Student: The target is an HMA domain-containing protein from Actinomycetes, and the binder is a 65-residue minibinder.
Target: MGQIVTVQVEGMDCAACGRRLQKVLGRLDGVGAVEADHATGAVRVRFDAGRVDAEALAQLAAEWVEQAGFTVTGTDIGGKEVRS
Starting binder: GPSADEVINWGQRILIIYLARIRSGGRSPRDRRIAKELFKIIYRLLENDDADPEEVARELEALIA

Predicted starting complex, target first:
Amino acid sequence: MGQIVTVQVEGMDCAACGRRLQKVLGRLDGVGAVEADHATGAVRVRFDAGRVDAEALAQLAAEWVEQAGFTVTGTDIGGKEVRS
Amino acid sequence: GPSADEVINWGQRILIIYLARIRSGGRSPRDRRIAKELFKIIYRLLENDDADPEEVARELEALIA
Repeated sequence: MGQIVTVQVEGMDCAACGRRLQKVLGRLDGVGAVEADHATGAVRVRFDAGRVDAEALAQLAAEWVEQAGFTVTGTDIGGKEVRS
Repeated sequence: GPSADEVINWGQRILIIYLARIRSGGRSPRDRRIAKELFKIIYRLLENDDADPEEVARELEALIA
């Protein structure tokens, strides 16, 4: 089952941050969709926990956001499971 | 030789290893320095279409040797 890493970004347009994370992290095997929530400033990274360590991905995502000139205010690991 | 996408993927997998070491409390200034250099190298390849992926791959290997 997939998990979600959430990166909370201060102040700036999180859509641009989301596009950058998709560009960089999307090239990492096991990482899927990156979605920005402009209402909350959160960027959510969907990934396969069997292929990439959740803690490492959270740290990597936060570092890439900082490299892009945005400020990370928090990270979380977790998300809603898919139901059918 | 390897493509830019392949080198970027490989570089990030190496980064994950080093970030895991740092997270585990290894307290190695060298591991933190290597991680910082890995970010720089990957960023250069991501932002420069003229960068040679084969040369970048060699830089990555040398850095972590």
Nothing here is measured in a lab: the structures are computed, and each effect is judged by how a structure prediction model rates the interface. The first mutant is p.Asn9Asp + p.Arg13Lys + p.Glu37Lys + p.Leu46Asp. In binder helix 1, Asn9 hydrogen-bonds to the backbone of the target's Asp29, and Arg13 only grazes Leu28 and Asp29. In helix 2, Glu37 has no steady contact, while Leu46 lies against the target's Lys23, Val24 and Arg27. What happens?

Tutor: No real change is predicted, so the start remains the best design so far. Asp46 now forms a salt bridge with the target's Arg20 and touches Trp64, but Asp9 loses the hydrogen bond to Asp29. Perhaps the new charge pairing offsets what is lost, though four changes together can't be separated.

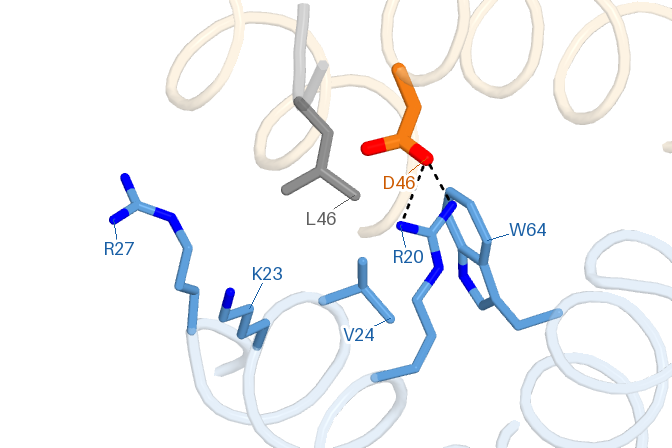
p.Leu46Asp near the target's Arg20, Lys23, Val24, Arg27 and Trp64, with the old side chain gray, the new one orange and the target blue. Here and below, any dashes link polar atoms that lie close in one sampled model; the description keeps to bonds found in a majority of the models.

Student: Next is p.Tyr18Asn alone, on the starting design. Tyr18 is in helix 1 and has no steady contact with the target. Does it matter?

Tutor: It does: a predicted loss, and the start is kept. Asn18 doesn't reach the target either, and binder Tyr43 even gains a contact with Val24. The contacts don't explain the result; an effect within the binder itself is possible.

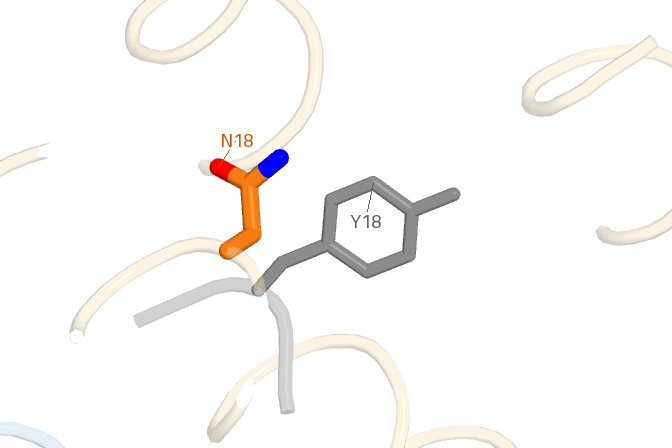
p.Tyr18Asn in close-up, where no target residue is near enough to be drawn.

Student: Then p.Ile8Trp, again on the start. Ile8, in helix 1, rests on the target's Arg27. Would a large aromatic ring do better there?

Tutor: This mutant underperforms in silico, and the start still stands. The model no longer settles on how the binder sits, so Trp8 has no contacts worth reading. Its bulk may simply be too much for the space Ile8 fills.

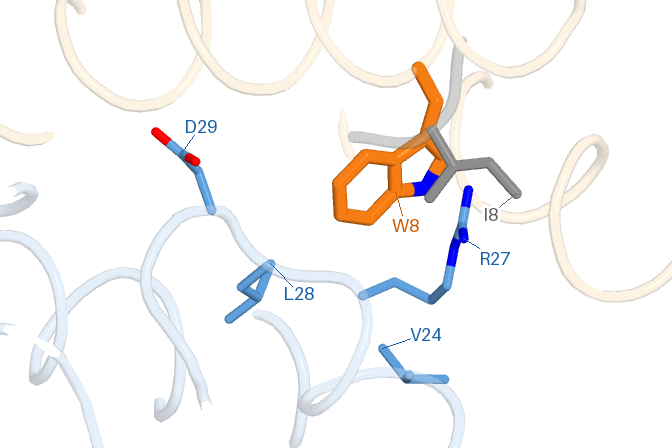
p.Ile8Trp beside the target's Val24, Arg27, Leu28 and Asp29.

Student: Now p.Asn9Arg + p.Ala35Val + p.Phe39Arg + p.Tyr43Trp, also on the start. Asn9 holds the backbone of Asp29. In helix 2, Ala35 touches nothing steadily, Phe39 covers Leu60, Glu63, Trp64 and Gln67, and Tyr43 sits on Trp64.

Tutor: Here there is a predicted gain, and this mutant becomes the best design so far. Arg39 forms a salt bridge with the target's Glu63 and a hydrogen bond to Gln67, while Trp43 spreads over Val24, Trp64, Gln67 and Ala68. Val35 now meets Glu63, and Arg9 lies against Asp29. Positive charge beside an acidic residue is a likely part of the benefit, but no single change can claim it.

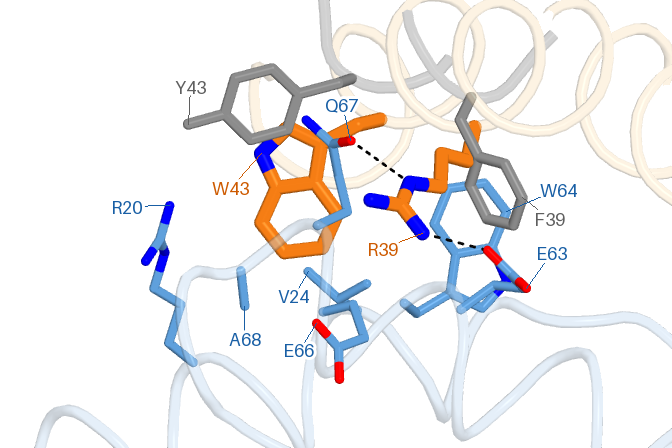
p.Phe39Arg and p.Tyr43Trp among the target's Arg20, Val24, Glu63, Trp64, Glu66, Gln67 and Ala68.

Student: On that design comes p.Ala4Ser + p.Lys40Asp + p.Leu46Ser + p.Glu47Lys. Ala4 and Lys40 make only slight contact, with Arg27 and Gln67. Leu46 covers Val24 and Trp64, and Glu47 has a salt bridge with Arg20.

Tutor: Together these are expected to hurt badly, so they are dropped. No dependable placement comes out, which leaves no new contacts to describe. One plausible factor is Lys47, which would put positive charge where Glu47 had paired with Arg20.

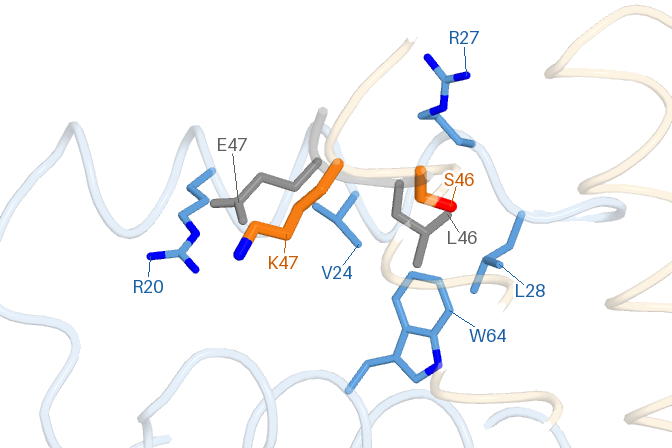
p.Leu46Ser and p.Glu47Lys near the target's Arg20, Val24, Arg27, Leu28 and Trp64.

Student: And p.Ile16Arg + p.Arg32Ser + p.Arg39Phe + p.Trp43Leu? Ile16, in helix 1, sits on the target's Ala56 and Leu60. In helix 2, Arg32 and Arg39 both pair with Glu63, and Trp43 covers Val24, Trp64, Gln67 and Ala68.

Tutor: A large predicted loss, so the best design so far is unchanged. The model can't place this binder with confidence. The mutant gives up both positive partners of Glu63 and puts a charge at greasy position 16; either could contribute.

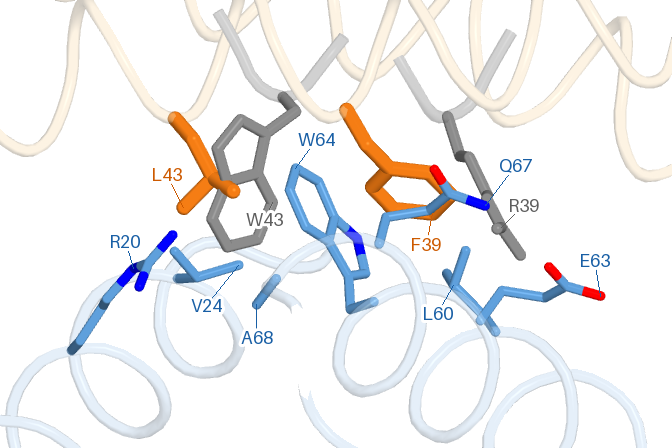
p.Arg39Phe and p.Trp43Leu near the target's Arg20, Val24, Leu60, Glu63, Trp64, Gln67 and Ala68.

Student: Next, p.Leu19Ile + p.Arg32Trp + p.Leu45Phe + p.Leu46Phe. Leu19, in helix 1, touches Gln59 and Glu63; Arg32 pairs with Glu63; Leu45 hydrogen-bonds through its own backbone to Arg27; Leu46 covers Val24 and Trp64.

Tutor: It falls far behind in silico and isn't carried forward. Again the pose is too uncertain to read contacts from. Trp32 can't replace the charge that Arg32 offers Glu63, and the added aromatic bulk may fit poorly, but the changes aren't separated.

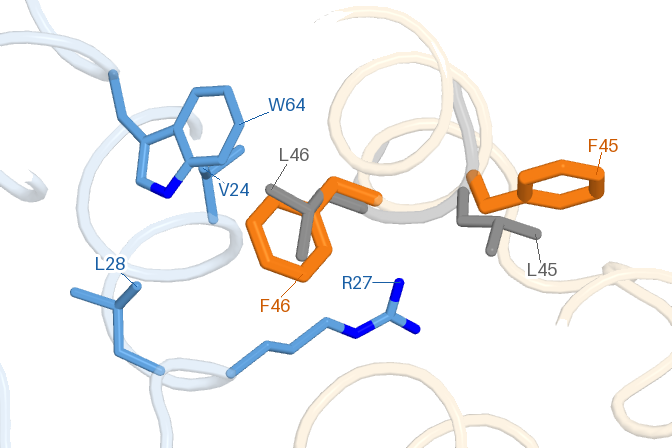
p.Leu45Phe and p.Leu46Phe near the target's Val24, Arg27, Leu28 and Trp64.

Student: Then let's isolate position 32 with p.Arg32Glu. The old residue has its salt bridge with the target's Glu63.

Tutor: Reversing the charge is expected to hurt, and Arg32 stays. Glu32 has no steady contact, although Leu46 gains a backbone hydrogen bond to Arg27. The likely reason is that two acidic side chains repel, so the pairing with Glu63 is lost.

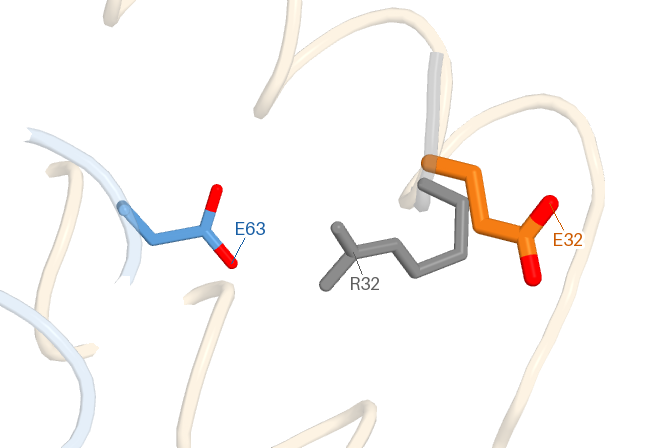
p.Arg32Glu beside the target's Glu63.

Student: What about p.Ile42Met? Ile42, in helix 2, lies on the target's Trp64.

Tutor: That single change outperforms in silico and is carried forward as the best design so far. Met42 still lies on Trp64. Around it, Ile8 regains Arg27, Arg39 adds a backbone hydrogen bond to Trp64 and Leu46 reaches Leu28, while Asp5 loses a salt bridge with Arg27. Methionine's flexible chain may suit the broad Trp64 ring better.

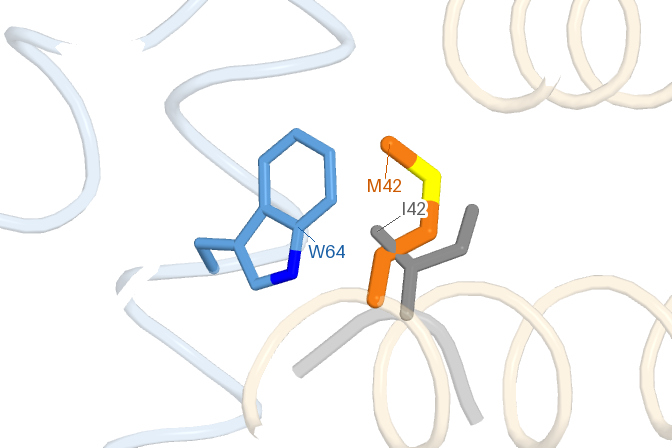
p.Ile42Met against the target's Trp64.

Student: On that one, p.Arg9Asn + p.Arg32Glu + p.Arg39Phe + p.Ile64Val. Arg9 touches Asp29, Arg32 pairs with Glu63, and Arg39 binds Glu63, Trp64 and Gln67. Ile64, in helix 3, is away from the target.

Tutor: A predicted loss, so the Met42 design is kept. Phe39 covers Leu60, Glu63, Trp64 and Gln67, but Glu32 touches nothing steadily and Asn9 barely meets Asp29. Arg23 also loses its salt bridge with Glu55. Losing positive charge near Glu63 probably costs something, though the shares are unknown.

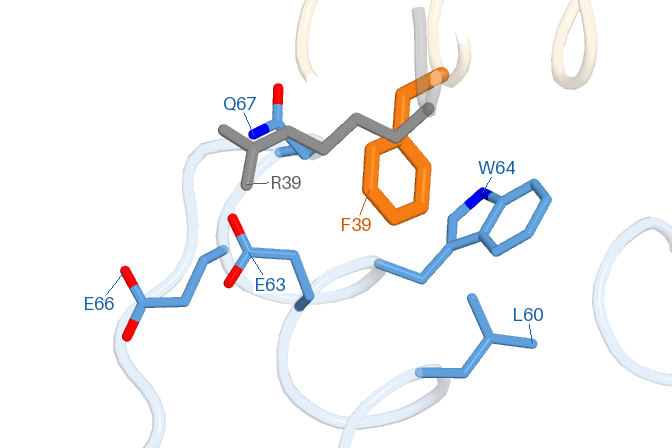
p.Arg39Phe among the target's Leu60, Glu63, Trp64, Glu66 and Gln67.

Student: Now two residues without steady target contact: p.Leu38Ala + p.Leu60Ile, in helices 2 and 3 of the binder.

Tutor: The pair brings a predicted gain and becomes the best design so far. Neither new residue touches the target; the only new contact is Lys40 on Gln67. That hardly explains the result, which may come from packing inside the binder, and the two changes aren't separated.

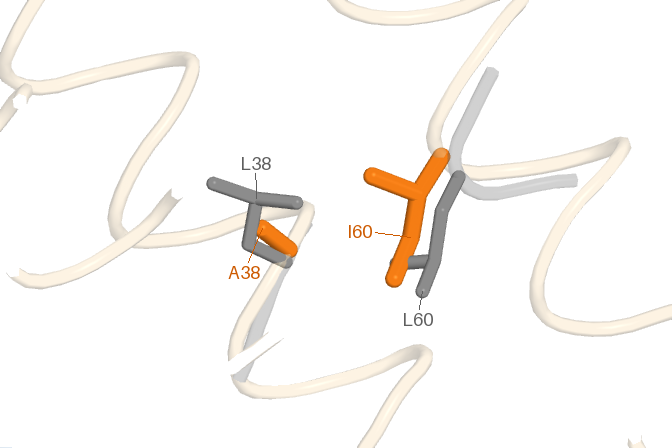
p.Leu38Ala and p.Leu60Ile in close-up, with no target residue near enough to be drawn.

Student: Next is p.Arg23Gln. Arg23, in helix 1, has a salt bridge with the target's Glu55 and a hydrogen bond to Gln59.

Tutor: The prediction hardly moves, so Arg23 is retained. Gln23 keeps the hydrogen bond to Gln59 but gives up the salt bridge. Apparently the charge pairing with Glu55 adds little here.

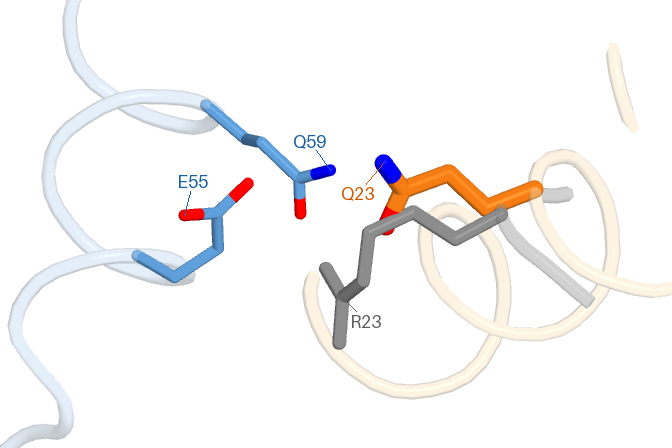
p.Arg23Gln near the target's Glu55 and Gln59.

Student: And p.Arg9Asn + p.Tyr18Asn + p.Arg39Phe + p.Trp43Arg? Arg9 touches Asp29, Tyr18 has no steady contact, Arg39 holds Glu63, Trp64 and Gln67, and Trp43 covers Arg20, Val24, Trp64, Gln67 and Ala68.

Tutor: This mutant is predicted to be much worse and is set aside. Asn9 still touches Asp29, and Phe39 covers Leu60, Glu63, Trp64 and Gln67. Arg43 keeps Trp64 but sits close to the target's Arg20, where like charges should repel. That is a likely contributor, not a proven one.

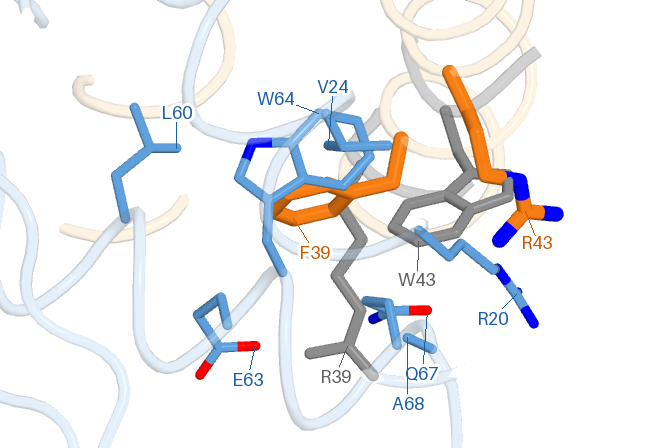
p.Arg39Phe and p.Trp43Arg near the target's Arg20, Val24, Leu60, Glu63, Trp64, Gln67 and Ala68.

Student: Turning to helix 1: p.Arg9Lys + p.Leu15Arg + p.Ile16Val + p.Leu19Ile. Arg9 meets Asp29, Leu15 sits on Leu60 and Trp64, Ile16 on Ala56 and Leu60, and Leu19 on Gln59, Leu60 and Glu63.

Tutor: It is expected to hurt severely, and the best design so far holds. The predicted placement is unreliable, so new contacts can't be given. Arg15 would bring charge to a greasy patch, a reasonable suspect among four changes.

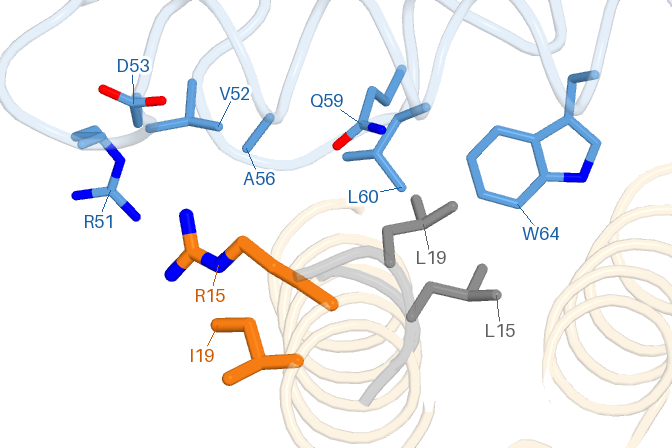
p.Leu15Arg and p.Leu19Ile laid onto the earlier design's pose, near the target's Arg51, Val52, Asp53, Ala56, Gln59, Leu60 and Trp64.

Student: Does p.Leu15Gln, alone, tell us more? The old leucine touches Leu60 and Trp64.

Tutor: Yes: this one change brings a large predicted loss, and Leu15 stays. Gln15 still meets Leu60 but no longer Trp64, and nearby Leu19, Arg23 and Val35 each lose a contact. A polar side chain probably suits this hydrophobic spot poorly.

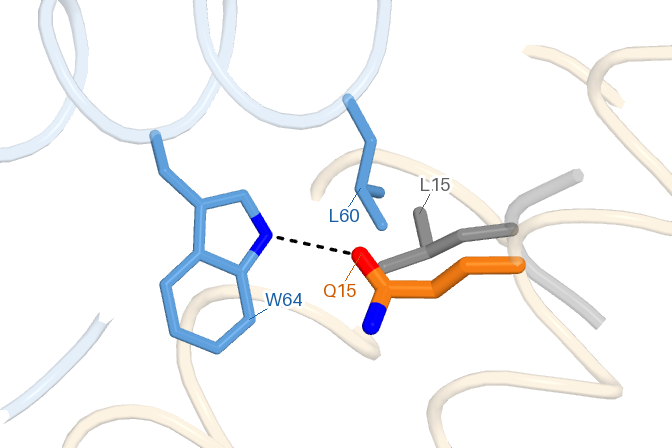
p.Leu15Gln near the target's Leu60 and Trp64.

Student: And p.Leu45Tyr? Leu45, in helix 2, makes a backbone hydrogen bond to the target's Arg27.

Tutor: It underperforms in silico, so Leu45 remains. Tyr45 keeps that same bond, Arg39 gains a hydrogen bond to the backbone of Glu63, and Leu46 loses Leu28. These small shifts don't clearly account for the loss.

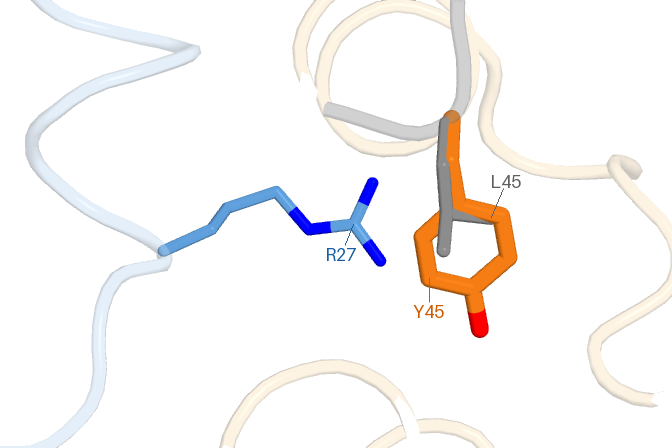
p.Leu45Tyr near the target's Arg27.

Student: So which design finishes on top?

Tutor: The one with p.Leu38Ala + p.Leu60Ile added to the earlier gains. It is predicted to be far better than the start.
Final binder: GPSADEVIRWGQRILIIYLARIRSGGRSPRDRRIVKEARKIMWRLLENDDADPEEVAREIEALIA

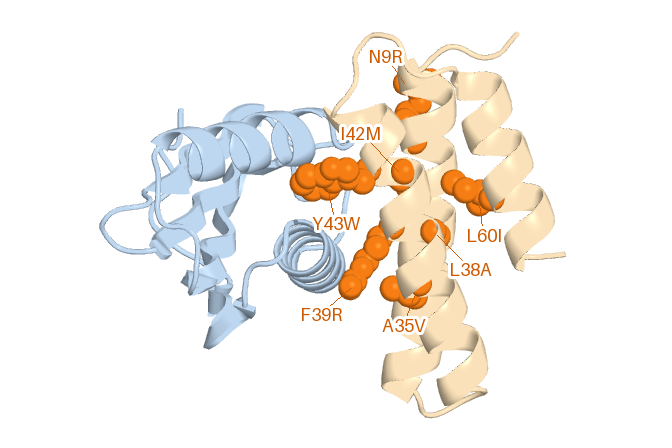
The whole final complex, with the target pale blue, the binder pale orange and the side chains that differ from the start shown as orange spheres.

Student: What does this target want from a binder, then?

Tutor: The predictions favor a greasy core flanked by well-placed charges. Leu15 is the clearest case: it should stay hydrophobic against the target's Leu60 and Trp64, because glutamine alone costs a lot. Met42 is favored over isoleucine on Trp64, and Ile8 over bulky tryptophan near Arg27. Ile16 and Leu19 also look worth keeping, though they were only changed in groups.

By the target's Glu63, position 32 wants a positive side chain, and glutamate should be avoided. Arginine at 39 and tryptophan at 43 belong to the better designs, but neither was tested alone. Glu47 suits Arg20, so added positive charge nearby is a risk, again inferred from grouped changes. Position 23 is more forgiving: arginine and glutamine do equally well.

Positions 9 and 46 remain unsettled, since every change there came with others. Finally, the predictions favor keeping Tyr18 and Leu45, even though their side chains show no clear role at the interface: a residue can matter without touching the target.